Engineer: A phenylalanine on a target helix lies between two helices of our minibinder. What surrounds it?

The target, a macro domain-containing protein from Autobranchia: MTYRQVCGDLLHMTDVDAICHQVNCLTVKSHGLSRRIAEQFPWADIYSFRKPLGRRNLATMETRGTPGTIQTFEGETVPKVICLLSQWDYGKCGQSNRRISPYTDSKENRTLWFEQCLTLLGQTNFKYIAFPFKIGCGLAGGDWTTYRQLIKEFVKKYNKNAIVVVPLS

The starting binder: ESLRERAERFLREFQRLYEANDKEGMKRLVREFEKLVPELREIFRKIMMALRSKNYDLAFRYTKAFMEDVR

Predicted starting complex, target first:
């Protein structure tokens, strides 16, 4: 079991079983790193499987994700791609359309959902998992000190190998 | 047979195969209908992507959501 930080490109990692990224549950368009993943691995674009409801970048209720769950996509030529559904809406916590949301999209709940995603990931057979540096902490506003500690605890609890990938530029 | 009727027939057959856990049957059906109904090619390509990723529940939910809206 190891926790390592390396410089590289998450989308071209070798010697890993899977790469992962945090995704929201609501939108039909990808953003940030998830857009890069969708462009390079269109078969792993979870957002493209959601049906648009109107014009607001919002999925129909029946095609939305469930917070605290994971979705795995297998490719023919690349490592598996794992979506961690650890935020309800796009953007910073507390900024979603709260009138009709079944979830409170708080910083605390996003952290809990991230931990739930790691629990599910720990129950898989993936041994070597690449994480983007500061996963969940960019536009989504998570706290990297907290998320990093959760990943380290995951490594120990499930005897996994985590590779945190820092972009070269 | 109208485009909507073809989509409805596809959904019925896909659902039967999905409920029977006939993984290769679902892939064959998608490949067959992609040829028969080129107007819906993008939908079939997405379904096949989900099937190739072994995401059978995702494939079925996508099929149902999109085929029910074909006119």
């Amino acid at each position: 079991m190891t926790y390592r930080q390396v410089c590289g490109d998450l989308l071209h990692m070798t010697d890993v079983d899977a790469i992962c990224h945090q995704v929201n549950c609501l939108t039909v368009k990808s953003h940030g790193l998830s857009r890069r993943i969708a462009e390079q691995f269109p078969w792993a674009d979870i957002y493209s499987f959601r049906k648009p409801l109107g014009r607001r970048n919002l999925a129909t209720m029946e095609t939305r994700g469930t917070p605290g769950t994971i979705q795995t996509f297998e490719g023919e030529t690349v490592p598996k791609v794992i979506c961690l559904l650890s935020q309800w809406d796009y953007g910073k916590c507390g900024q979603s359309n709260r009138r009709i949301s079944p979830y409170t999209d708080s910083k605390e709940n996003r952290t809990l959902w991230f931990e739930q995603c790691l629990t599910l990931l720990g129950q898989t057979n993936f041994k070597y998992i690449a994480f983007p540096f500061k996963i969940g902490c960019g536009l989504a506003g998570g706290d990297w000190t907290t998320y990093r500690q959760l990943i380290k605890e995951f490594v120990k609890k499930y005897n996994k190998n985590a590779i945190v990938v820092v972009p070269l530029s | 047979e109208s485009l909507r009727e073809r989509a409805e027939r596809f959904l019925r057959e896909f659902q039967r195969l999905y409920e029977a856990n006939d993984k290769e049957g679902m892939k064959r059906l998608v490949r067959e209908f992609e040829k028969l109904v080129p107007e819906l090619r993008e939908i079939f390509r997405k379904i096949m992507m989900a099937l190739r990723s072994k995401n059978y529940d995702l494939a079925f939910r996508y099929t149902k959501a999109f085929m029910e809206d074909v006119r």

Analyst: That is the target's Phe49, with Trp43, Lys51 and Phe73 also in the site, facing binder helices 3 and 4. All structures and binding changes here are computed, with nothing measured at the bench.

Engineer: Binder Ser53, in helix 3, touches target Phe73 and hydrogen-bonds to the Glu74 backbone. What does S53R do?

Analyst: Predicted affinity falls sharply, and no reliable pose emerges. Arginine may be too big here.

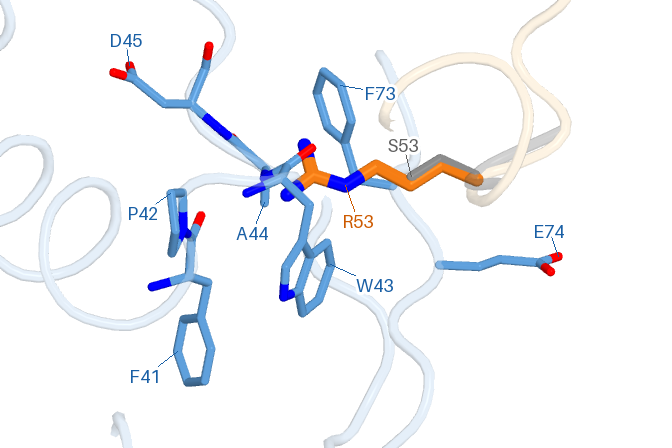
S53R overlaid on the earlier pose near target Phe73 and Glu74, with the old side chain gray, the new orange and the target blue. In every panel, a dashed line is a polar contact in that particular model; the discussion ignores those that don't recur across predictions.

Engineer: Binder Asp69, in helix 4, forms a salt bridge with target Lys51. And D69T?

Analyst: The calculation strongly disfavors it, leaving the pose uncertain. Threonine lacks the complementary charge, and its branching suits helices poorly.

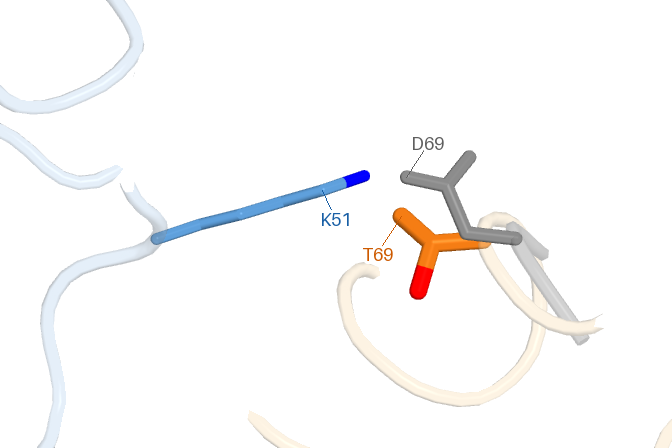
D69T overlaid on the earlier pose beside target Lys51.

Engineer: Binder Ala65, also in helix 4, hydrogen-bonds to target Lys51 through its backbone. Suppose A65T accompanies D69V, which replaces that salt-bridging aspartate.

Analyst: Expect a much weaker binder, with no dependable placement. Lost charge or added branching could be responsible.

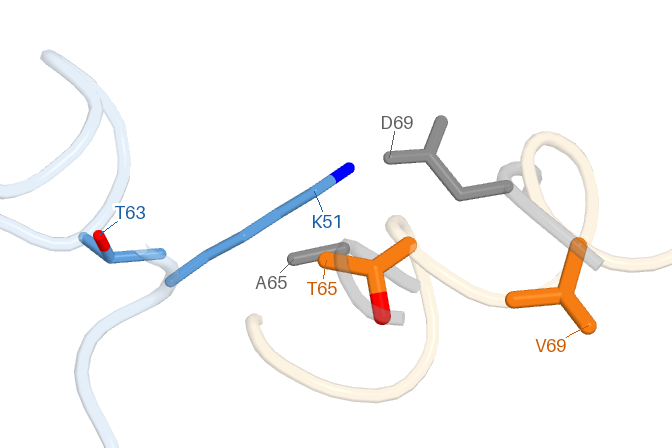
A65T and D69V with target Lys51 and Thr63.

Engineer: Binder Phe66, in helix 4, rests against target Lys51. How about F66R?

Analyst: Predicted affinity hardly moves, so the starting design remains the incumbent, our best so far. Arginine still meets Lys51, perhaps through its long hydrocarbon stem.

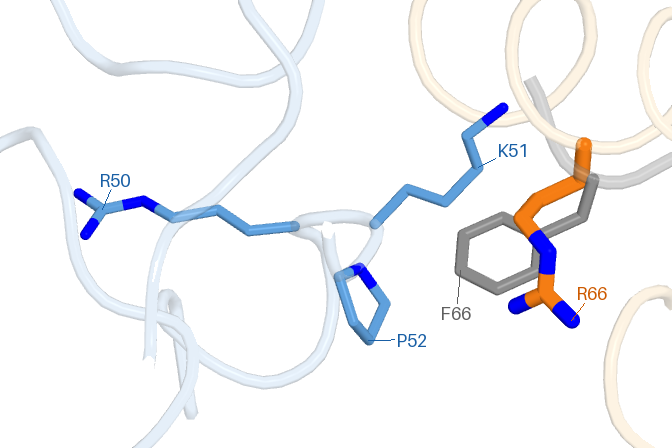
F66R with target Arg50, Lys51 and Pro52.

Engineer: Take A65E with F66M, both at positions contacting target Lys51.

Analyst: This mutant is heavily disfavored by the calculation and cannot be placed confidently. Glutamate might crowd the site or repel target Glu62, but the mutations aren't separated.

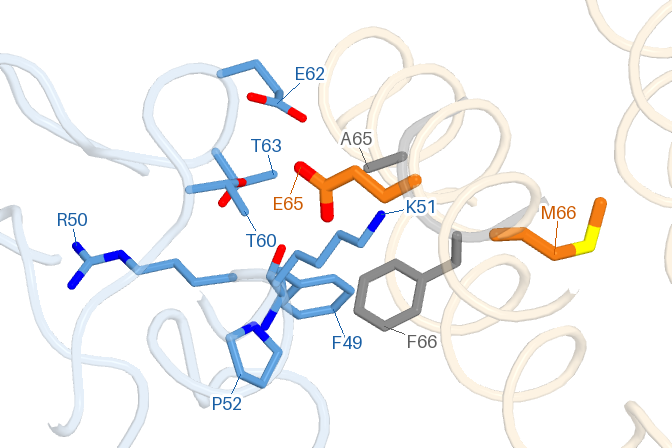
A65E and F66M overlaid on the earlier pose near target Lys51 and Glu62.

Engineer: What about F66L, putting leucine where the ring meets target Lys51?

Analyst: Predicted affinity drops steeply, without a trustworthy pose. A short, forked side chain may fit the lysine poorly.

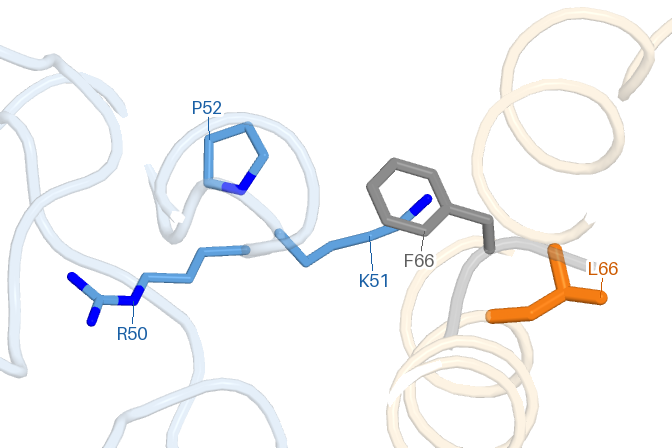
F66L with target Arg50, Lys51 and Pro52.

Engineer: And F66I, at that same contact?

Analyst: It too is expected to bind far more weakly, with its position unresolved. Hydrophobicity alone seems insufficient here.

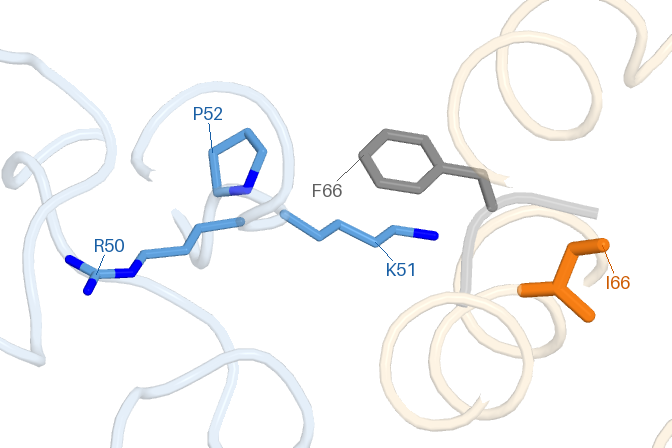
F66I with target Arg50, Lys51 and Pro52.

Engineer: Binder Arg52, in helix 3, grazes target Glu74 and Glu76. What if R52K joins F66M, at the Lys51 contact?

Analyst: Predicted affinity rises, making this the incumbent. Lys52 remains marginal and Met66 lies against Lys51. Flexible methionine may suit the lysine's stem, but contacts are essentially unchanged and neither mutation can claim the credit alone.

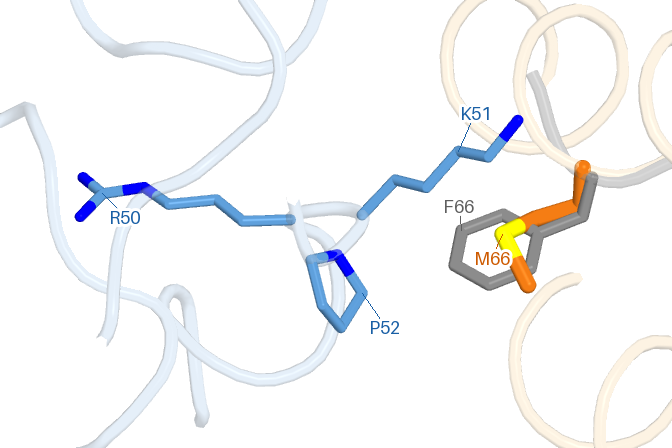
F66M with target Arg50, Lys51 and Pro52.

Engineer: Binder Met49, in helix 3, leans on target Trp43. How does M49W fare?

Analyst: The calculation disfavors it by a wide margin, giving no clear pose. The bulky ring may not settle in this setting.

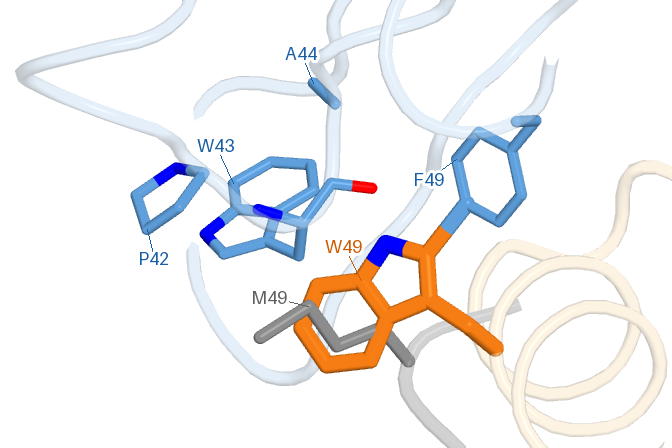
M49W with target Pro42, Trp43 and Phe49.

Engineer: Binder Ser53 still touches target Phe73. What does S53R do in this incumbent?

Analyst: Again predicted affinity plunges and the placement is unreliable, consistent with limited room.

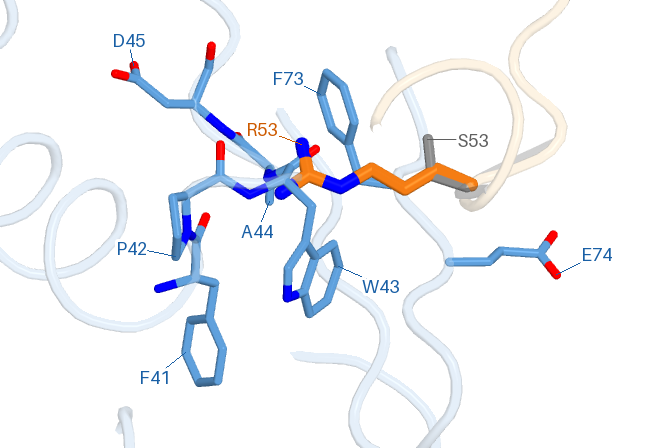
S53R overlaid on the earlier pose near target Phe73 and Glu74.

Engineer: Binder Ala50, in helix 3, contacts target Phe49. What comes of A50L?

Analyst: A stronger binder is expected, and it becomes the incumbent. Leucine probably covers more of the ring. The interface also shifts: binder Met49 reaches Phe49 and Ala65 reaches target Glu62, while binder Leu58 leaves Phe49 and Phe73. Binder Lys46 now hydrogen-bonds to the backbone of target Ser48.

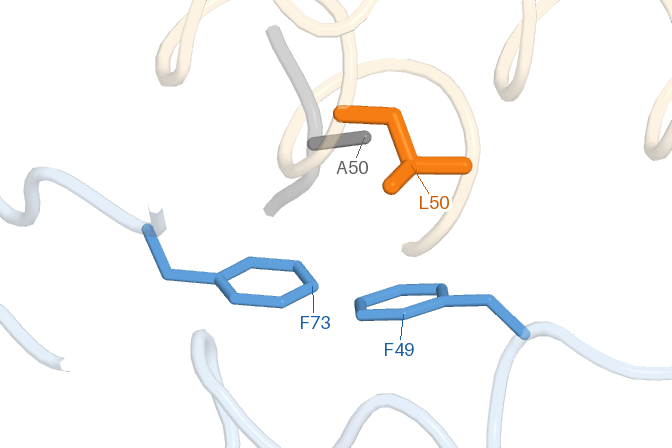
A50L with target Phe49 and Phe73.

Engineer: Binder Met67, in helix 4, has no lasting target contact, while Asp69 pairs with target Lys51. Consider M67L with D69E.

Analyst: Predicted affinity holds level, so neither is kept. Leu67 stays off the interface, Glu69 only brushes Lys51, and Ala65's backbone regains its bond to that lysine. A close salt bridge may be dispensable when the negative charge remains.

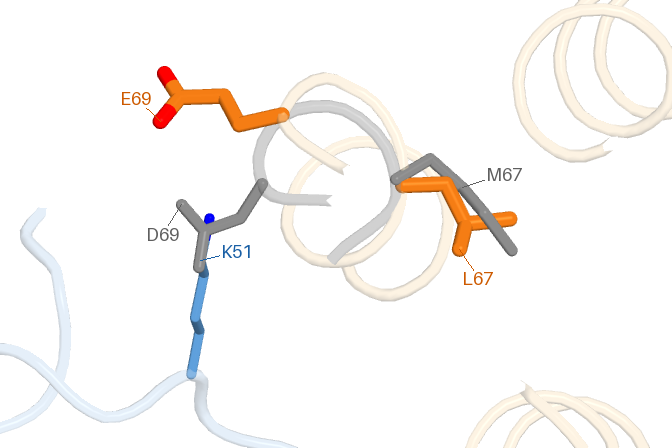
D69E and M67L with target Lys51.

Engineer: Binder Ala65 nestles against target Lys51 and Glu62. What about A65T alone?

Analyst: It is disfavored by the calculation. Threonine touches target Lys51 and Thr63, and binder Arg61 loses its hydrogen bond to the Glu62 backbone. Extra bulk may nudge helix 4 aside.

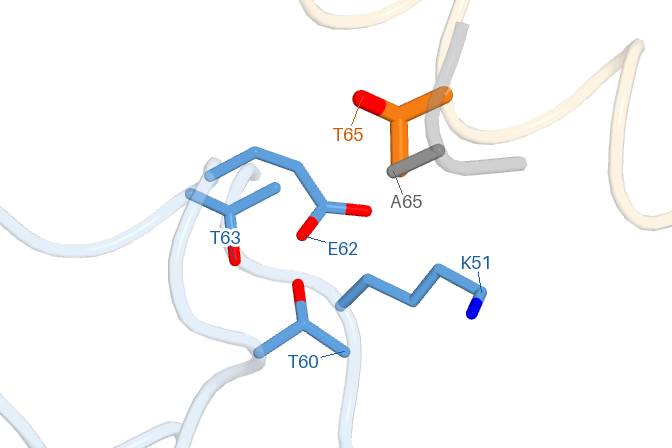
A65T with target Lys51, Glu62 and Thr63.

Engineer: Binder Asn55, in the loop between those helices, hydrogen-bonds to target Gln71 and the Thr72 backbone. Does N55S matter?

Analyst: The calculation is about indifferent, and the incumbent stands. Serine keeps both bonds, suggesting another small polar residue can serve. Binder Leu58 regains the target's Phe49 and Phe73, while Arg61 loses its bond to target Glu62.

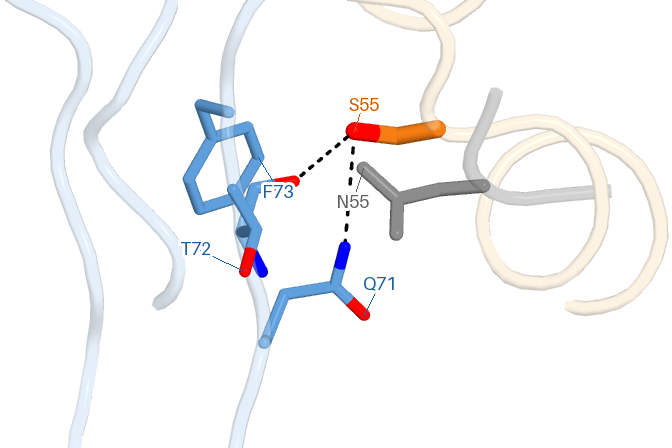
N55S with target Gln71, Thr72 and Phe73.

Engineer: Next is S53I, where the binder's serine meets target Phe73.

Analyst: Predicted affinity falls a long way. Isoleucine still touches Phe73, but binder Asn55 loses its bond to the target's Thr72 backbone. As with arginine, size is the likely problem.

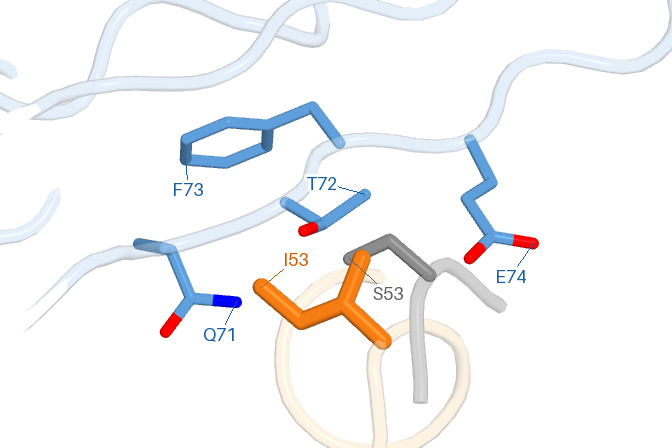
S53I with target Thr72, Phe73 and Glu74.

Engineer: Binder Tyr62, in helix 4, lies against target Phe49. What happens with Y62G?

Analyst: That mutant should be a far weaker binder, by the calculation. Glycine makes no stable contact, binder Met66 and Asp69 stop packing against target Lys51, and binder Glu68 approaches the like-charged target Glu62. Removing the ring probably unseats helix 4, which glycine may also destabilize.

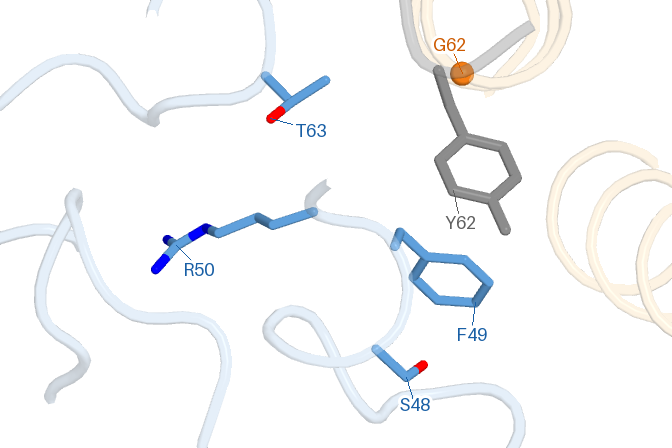
Y62G with target Ser48, Phe49 and Thr63.

Engineer: Binder Met49 now touches both target Trp43 and Phe49. What does M49W do here?

Analyst: Predicted affinity rises, giving a new incumbent. Tryptophan keeps those contacts and adds target Pro42, while binder Ala65 recovers its backbone bond to target Lys51. Only A50L distinguishes this from the earlier M49W mutant, so Leu50 plausibly positions the helix to accommodate the ring.

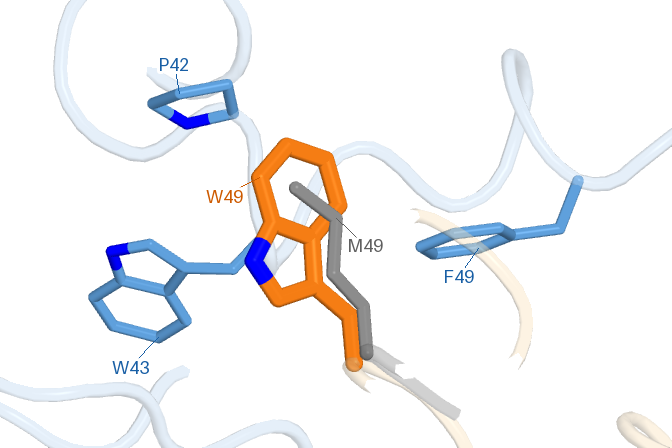
M49W with target Pro42, Trp43 and Phe49.

Engineer: Binder Leu50 covers target Phe49, and Lys52 skims target Glu74. How about L50Y with K52R?

Analyst: The pair is strongly disfavored by the calculation, with no credible pose. Tyrosine may overfill the space beside Phe49, though the arginine's share is unknown.

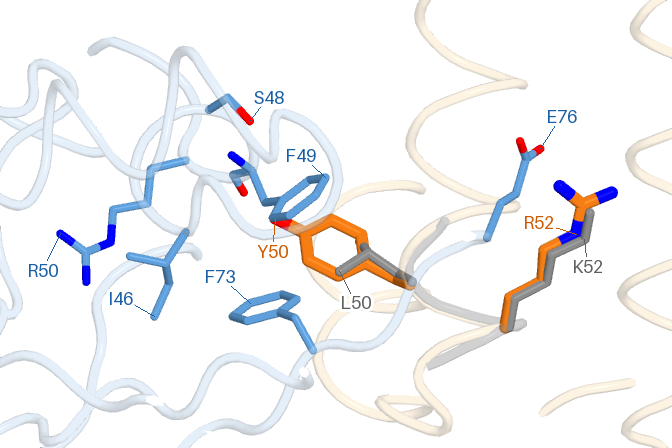
L50Y and K52R overlaid on the earlier pose near target Phe49 and Glu76.

Engineer: Which design comes out best overall?

Analyst: The one carrying M49W, A50L, R52K and F66M. It has a confidently modelled interface and is expected to bind much more strongly than the start.

Its sequence: ESLRERAERFLREFQRLYEANDKEGMKRLVREFEKLVPELREIFRKIMWLLKSKNYDLAFRYTKAMMEDVR

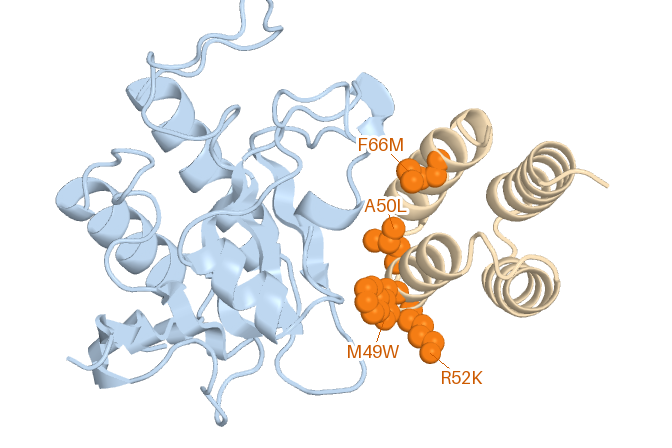
The final complex, with the target pale blue, the binder pale orange and the changed side chains as orange spheres.

Engineer: So what does this target want from a binder?

Analyst: The predictions favor hydrophobic cover for target Phe49 from binder Leu50 and Tyr62. With Leu50 in place, they favor binder Trp49 spanning target Pro42, Trp43 and Phe49. Along the target's Gln71 to Glu74 stretch, they prefer a small serine at binder position 53 and accept asparagine or serine at 55.

Around target Lys51, they favor a compact alanine at binder position 65, an unbranched or flat side chain at 66, and an acidic one at 69. Met66 is favored in combination with Lys52. They argue against bulk at 53 or 65, leucine or isoleucine at 66, threonine at 69, glycine at 62 and, less certainly, tyrosine at 50.